Side-chain requirements of a minibinder against a Rhodobacterales polyketide cyclase family protein

The starting design is a 70-residue, three-helix minibinder that sits against a largely hydrophobic site on its target, a polyketide cyclase/dehydrase/lipid transport protein from Rhodobacterales.

Target sequence: MKTVEIEHDYAVPAERLWALVTDYDALAVVMAGIVSFDGLPEGRTRTGQSFDLMVSLFGKLPPQPYHMEVVLCDDDAMVLRSSEKGAGVKSWEHCLTVTPTAQGSRLTDRIEIDAGWMTPIFARWAKFLYRARHKPRLRILGLDK

Starting design: DDDLRYLRFFYYIFSGNAGPFKNFEDLRRYLRRYLRYLKRYRRSGRLSEEERFQLDFLIDFVEEALEDLA

Co-folded model of the target and the binder:
Amino acid sequence: MKTVEIEHDYAVPAERLWALVTDYDALAVVMAGIVSFDGLPEGRTRTGQSFDLMVSLFGKLPPQPYHMEVVLCDDDAMVLRSSEKGAGVKSWEHCLTVTPTAQGSRLTDRIEIDAGWMTPIFARWAKFLYRARHKPRLRILGLDK
Amino acid sequence: DDDLRYLRFFYYIFSGNAGPFKNFEDLRRYLRRYLRYLKRYRRSGRLSEEERFQLDFLIDFVEEALEDLA
């Protein structure tokens, strides 16, 4: 078990960032080129959602089954917790938090990962996946120059 | 040849396949060879823009993964 924590700041109000990071269509857009999804729900994350989907790495590798449960989606606290598994991991526990800052808002992604003895590789992969979302988010929010 | 060879490591670990690795030393040895292959392939003149992006991403990932395993 390893824990990974990544933070990114955005010059937009917390509510706008929260709307973006809880939108399944936005998730597909920000991961394009690295992970593609087949079977994401439409709309927004909600507590109690449980679904299976297919993920394909780099748009070229064979699709793999993946399971996601939304344990908590608290719009007031701006906290999203999910339990996930598949594509080589036994468990992937994700807690996403949005908080206001003096210059806008901050997204914190905290992930607890169990992939057995391969956990260090998947922890490094998690850092790369979550860092890769930042620039696409800046573009969607109109913040990239 | 195999257009997806540069992604083979990811095929192994993300499909639930154990791959050829028995322990951390095997994994480090494999990743060092993989990194040399990725860098050589990245320098070839036969890459699409998509392949160039993906290879740059993979090279950075493998370099950092090797540091984690050191």

The binder's first helix covers target Leu57, Phe58 and Leu61 and reaches target Phe122 and Trp125. The following loop and second helix meet target Trp117 and Met118. The third helix lies on target Phe58, Trp125 and Phe128, flanked by salt bridges to target Lys60 and Arg124. All structures and outcomes are computed rather than measured, each effect coming from a comparison of predicted interfaces. Changes are always to the binder, and each design is built from and judged against the best design so far.

1. Phe14Leu, Leu31Tyr and Phe53Leu together make binding far less likely, by the model. Previously, binder Phe14 nestles among target Leu57, Ala87, Phe122 and Trp125, binder Phe53 meets target Ile34, and binder Leu31 grazes target Ile121. The variant cannot be placed reliably, so no single change can be blamed.

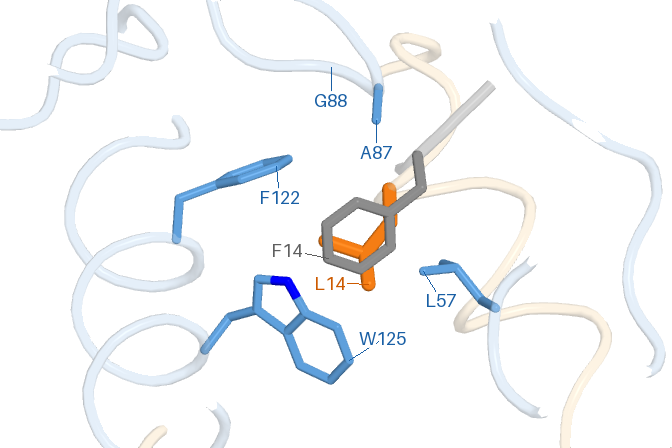
Phe14Leu near target Leu57, Phe122 and Trp125, with the old side chain gray, the new one orange and target residues blue. In every panel, a dashed line is a polar contact in that particular model; a bond that most other predictions lack is treated as absent in the text.

2. Phe14Tyr with Lys22Glu leaves predicted affinity about level and is not kept. The tyrosine leaves target Phe122 and Trp125 but hydrogen-bonds to the backbone of target Val55 and Pro62, perhaps an even trade. Binder position 22 stays peripheral.

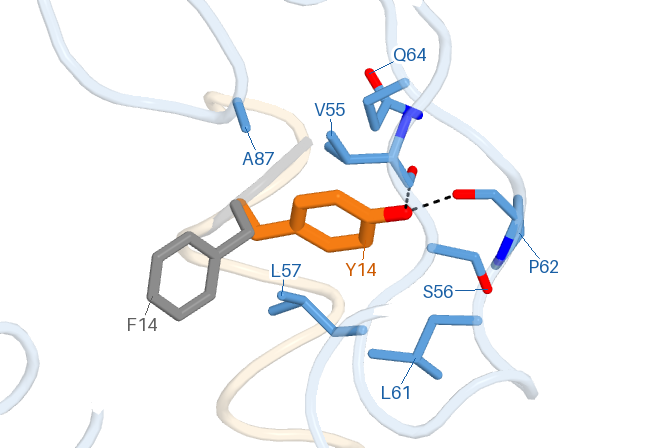
Phe14Tyr beside target Val55, Leu57 and Pro62.

3. Phe10Pro, Leu27Ala and Gln54Asp are expected to reduce affinity. The proline loses target Leu57 and Trp125 and may distort the first helix, while the alanine exchanges target Met118 and Ile121 for Trp117. The aspartate trades a hydrogen bond to the target Phe58 backbone for a salt bridge with target Lys60.

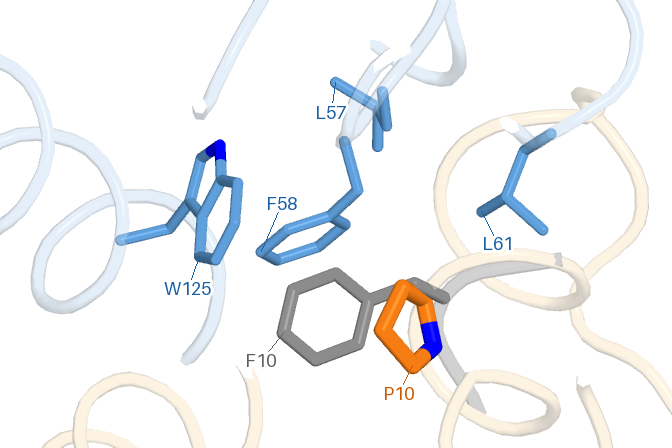
Phe10Pro with target Leu57, Phe58 and Trp125.

4. With Glu50Asp and Phe57Val, the model finds binding less likely. Both shorten third-helix side chains, apparently costing reach: the aspartate loses the salt bridge to target Lys60, and the valine retains target Phe128 but not Ile34, Phe58 or Trp125.

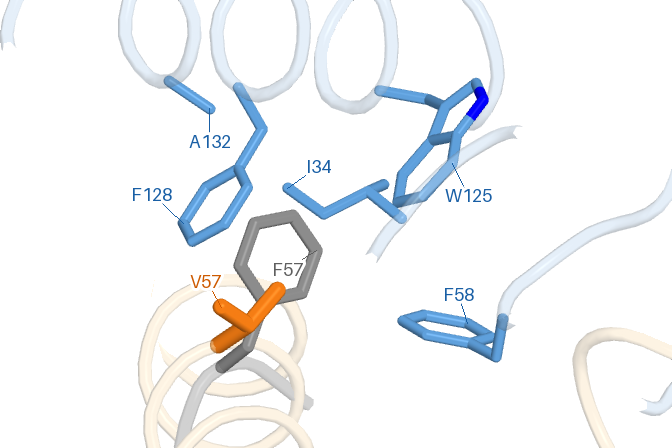
Phe57Val among target Ile34, Phe58, Trp125 and Phe128.

5. Phe61Val is expected to enhance affinity and is carried forward. Like the ring it replaces, valine rests against target Arg124, Trp125 and Phe128. Contacts shift elsewhere, with binder Phe57 reaching target Leu129 and binder Glu64 pairing with target Lys127, so a smaller hydrophobic group may let the third helix settle better.

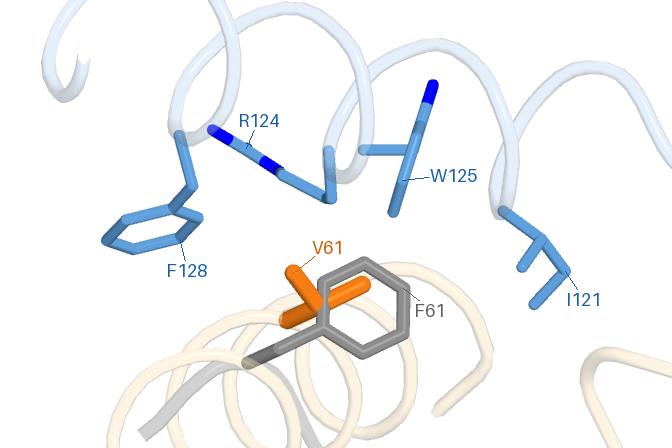
Phe61Val facing target Arg124, Trp125 and Phe128.

6. Phe14Ile sharply reduces predicted affinity. The side chain moves from target Leu57, Phe122 and Trp125 to Leu61, Gln64 and Ala87, and a backbone hydrogen bond to target Gly88 disappears. Since tyrosine is tolerated, this pocket may prefer an aromatic ring to a short, branched group.

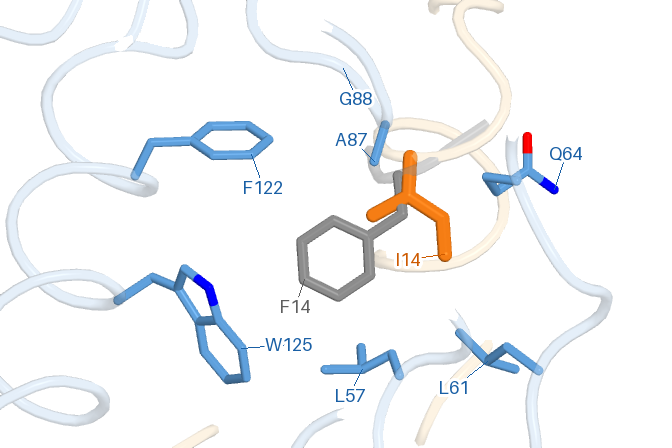
Phe14Ile amid target Leu57, Ala87, Gly88 and Trp125.

7. The design carrying Phe10Glu, Ala18Val and Leu31Phe is far less likely to bind, by the model, and has no dependable placement. Beforehand, these positions touch target Leu57, Trp117 and, faintly, Ile121, respectively. A charge beside hydrophobic target Leu57 is a plausible cause, though not isolated.

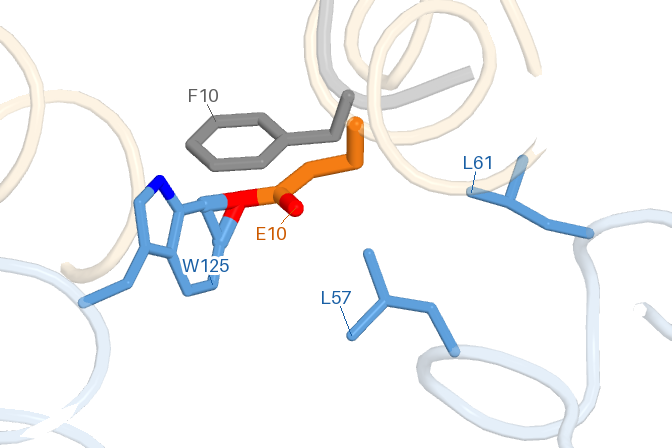
Phe10Glu near target Leu57, Leu61 and Trp125.

8. Glu51Arg and Gln54Lys are expected to reduce affinity greatly. Binder Gln54 lies against target Phe58 and hydrogen-bonds to target Lys60, whereas its replacement only skims the surface. The arginine brings positive charge near that same target lysine, suggesting repulsion as well.

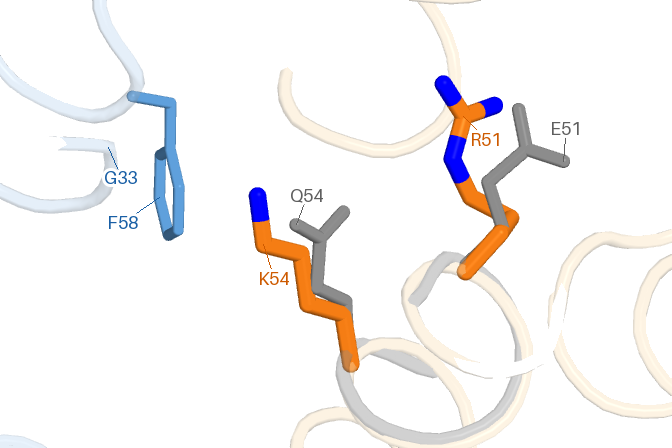
Gln54Lys and Glu51Arg with target Gly33 and Phe58, the old binder overlaid on the new pose.

9. Ala18Thr makes little difference to predicted affinity, and the best design so far stands. This loop residue keeps target Trp117 and adds Met118, but the extra contact brings no evident benefit.

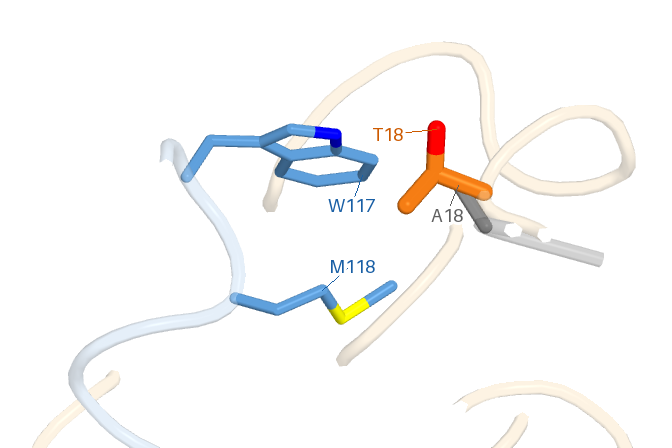
Ala18Thr beside target Trp117 and Met118.

10. Phe9Thr leaves the design far less likely to bind, by the model. The original first-helix ring covers target Ile121, and without it no trustworthy complex emerges. A small polar side chain probably cannot supply that hydrophobic cover.

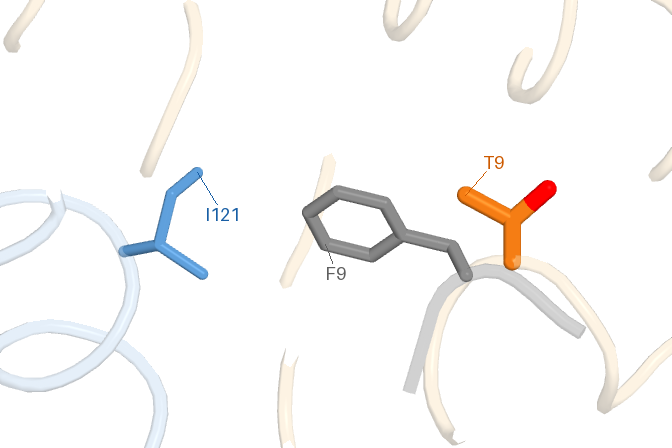
Phe9Thr next to target Ile121.

11. For Val61Gln, a large fall in affinity is expected. Valine sits against target Arg124, Trp125 and Phe128, while the variant's position is uncertain. As phenylalanine also supports a modelled complex, the likely problem is burying a polar amide against aromatic rings.

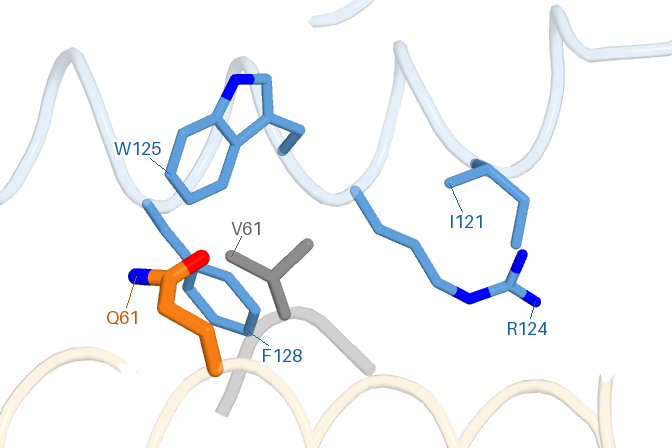
Val61Gln facing target Arg124, Trp125 and Phe128.

12. Phe21Leu is predicted to reduce affinity substantially. The leucine keeps target Trp117 but loses Met118. This modest difference does not explain so large an effect; the ring may also support the binder's loop.

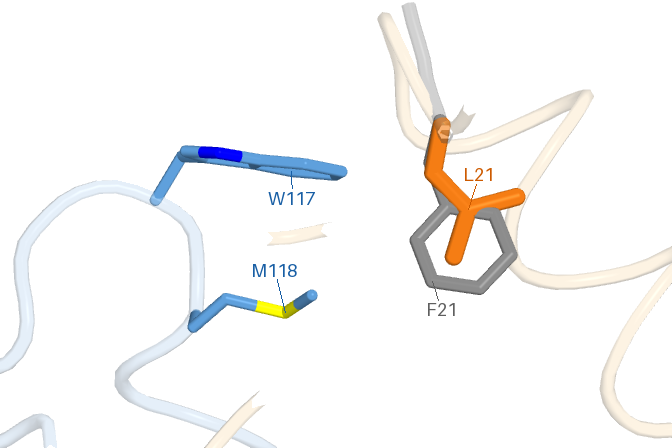
Phe21Leu with target Trp117 and Met118.

13. Tyr11Asp, Ile13Met and Phe24Tyr make binding more likely, by the model, and all are retained. Flexible methionine adds target Ile121 and Trp125 to isoleucine's contacts with Met118 and Phe122. The new tyrosine hydrogen-bonds to the target Trp117 backbone, while the aspartate keeps target Leu61 but releases Pro62. Broader packing and the hydrogen bond may both help, but their shares cannot be separated.

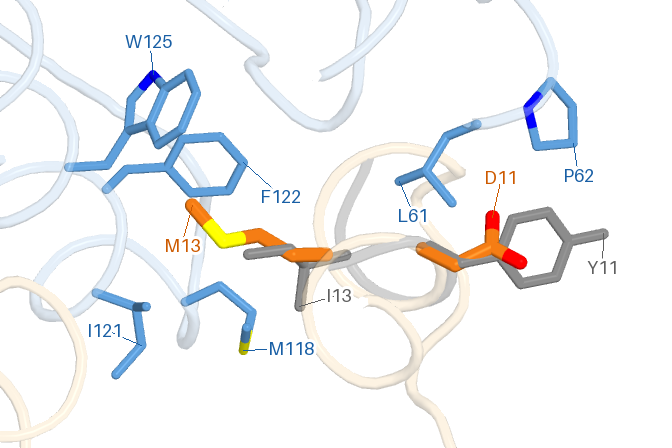
Ile13Met and Tyr11Asp with target Leu61, Pro62, Ile121 and Trp125.

14. Combining Ala18Gln, Asn23Phe and Gln54Phe makes binding much less likely, by the model, which finds no convincing arrangement. The original loop residues scarcely reach target Trp117, whereas binder Gln54 hydrogen-bonds to target Lys60. Phenylalanine cannot make that side-chain bond, which may contribute.

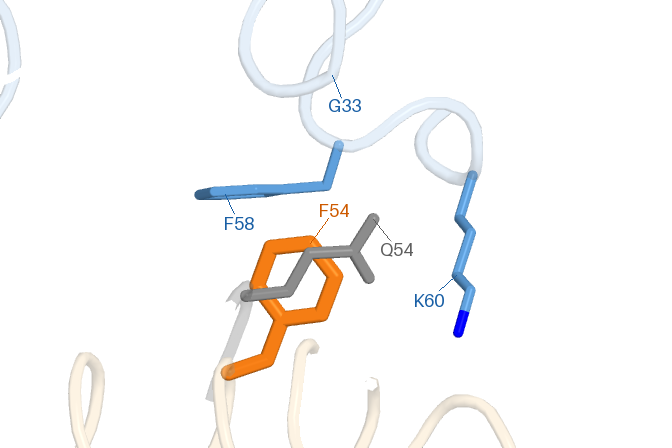
Gln54Phe near target Gly33, Phe58 and Lys60.

15. Leu4Trp with Leu7Asp is expected to reduce affinity severely. Both leucines lean on target Lys60, and binder Leu7 also meets target Phe58 and Leu61. Neither replacement holds a lasting contact, and hydrogen bonds from binder Tyr6 and Gln54 to target Lys60 vanish, suggesting that this edge is disrupted.

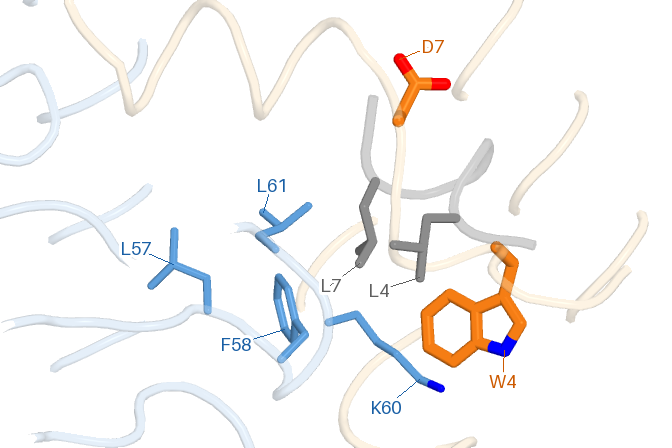
Leu7Asp and Leu4Trp beside target Phe58, Lys60 and Leu61.

16. Predicted affinity falls with Phe14Met and Leu69Met. Binder Met14 preserves contact with target Leu57, Gly88 and Trp125 but loses Ala87 and Phe122, perhaps filling the pocket incompletely. Binder Met69 loses target Pro120, so either change could be responsible.

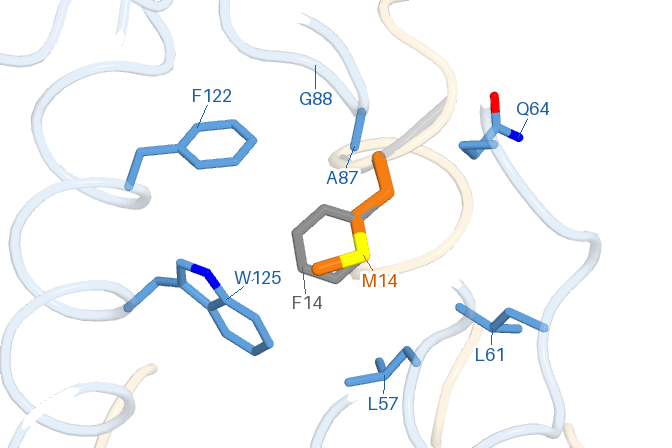
Phe14Met among target Leu57, Ala87, Phe122 and Trp125.

17. Phe10Leu, Leu58Val and Ala65Val give a design far less likely to bind, by the model. Binder Val58 no longer reaches target Phe58, although binder Leu10 adds target Trp125 and binder Val65 adds target Arg124. The lost packing, or valine's low helix propensity, may outweigh those gains.

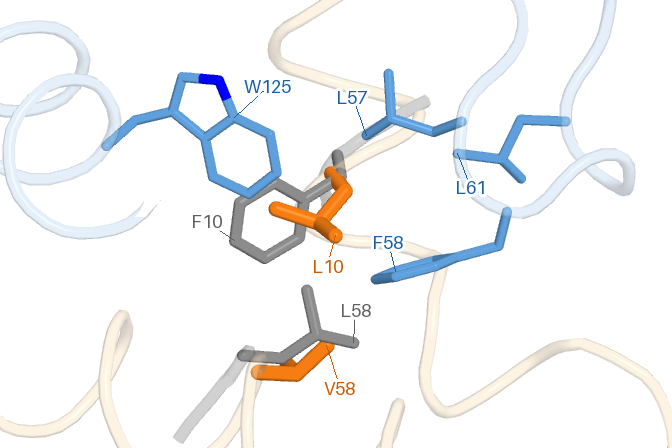
Phe10Leu and Leu58Val with target Leu57, Phe58 and Trp125.

18. Ala18Thr and Ala65Gln are expected to enhance affinity, and both are kept. Where alanine touches only target Ile121, glutamine also hydrogen-bonds to its backbone and lies along target Arg124. The threonine again meets target Trp117 and Met118. Its neutrality in design 9 points to the glutamine, although that comparison has a different background.

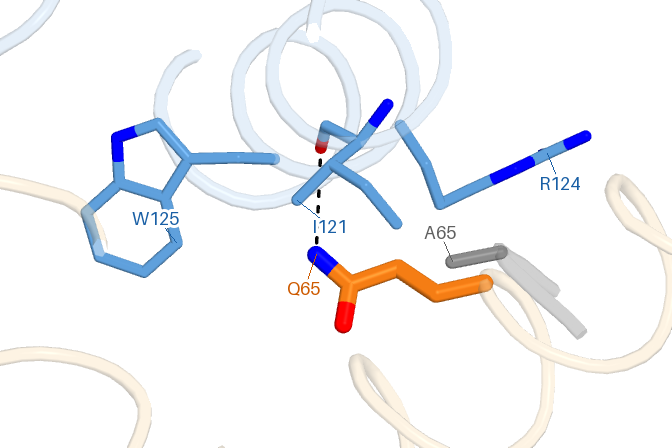
Ala65Gln beside target Ile121, Arg124 and Trp125.

The best design overall is design 18, which carries Tyr11Asp, Ile13Met, Ala18Thr, Phe24Tyr, Phe61Val and Ala65Gln. Its interface is confidently predicted, and by the model it is far more likely to bind than the starting design.

Final design: DDDLRYLRFFDYMFSGNTGPFKNYEDLRRYLRRYLRYLKRYRRSGRLSEEERFQLDFLIDVVEEQLEDLA

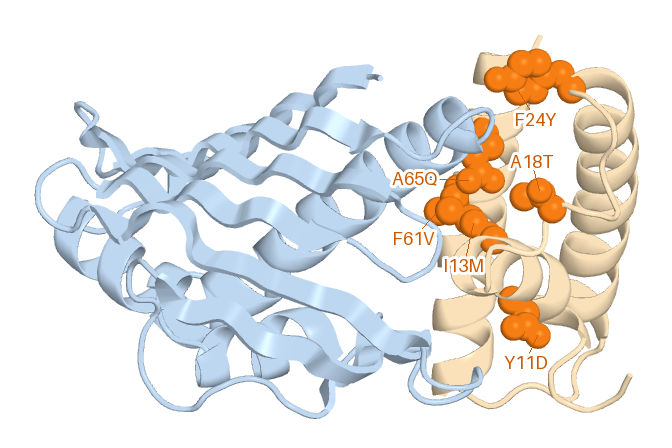
The final complex, with the target pale blue, the binder pale orange and side chains that differ from the start as orange spheres.

For this target, the predictions favor hydrophobic cover from target Leu57 and Phe58 across to Trp117, Ile121, Trp125 and Phe128. Single changes give the clearest support to aromatic rings at binder positions 9, 14 and 21 and a compact hydrophobic side chain at 61. Combined changes suggest keeping binder Leu7, Phe10, Phe57 and Leu58, with methionine at 13. Around this core, the predictions favor hydrogen bonds to the target backbone from binder Tyr24 and Gln65, and acidic or neutral polar partners for target Lys60 and Arg124, as binder Glu50, Gln54, Glu64 and Asp68 provide. They argue against positive charge near target Lys60, proline within the first helix, and polar replacements at binder positions 7, 9, 10 and 61.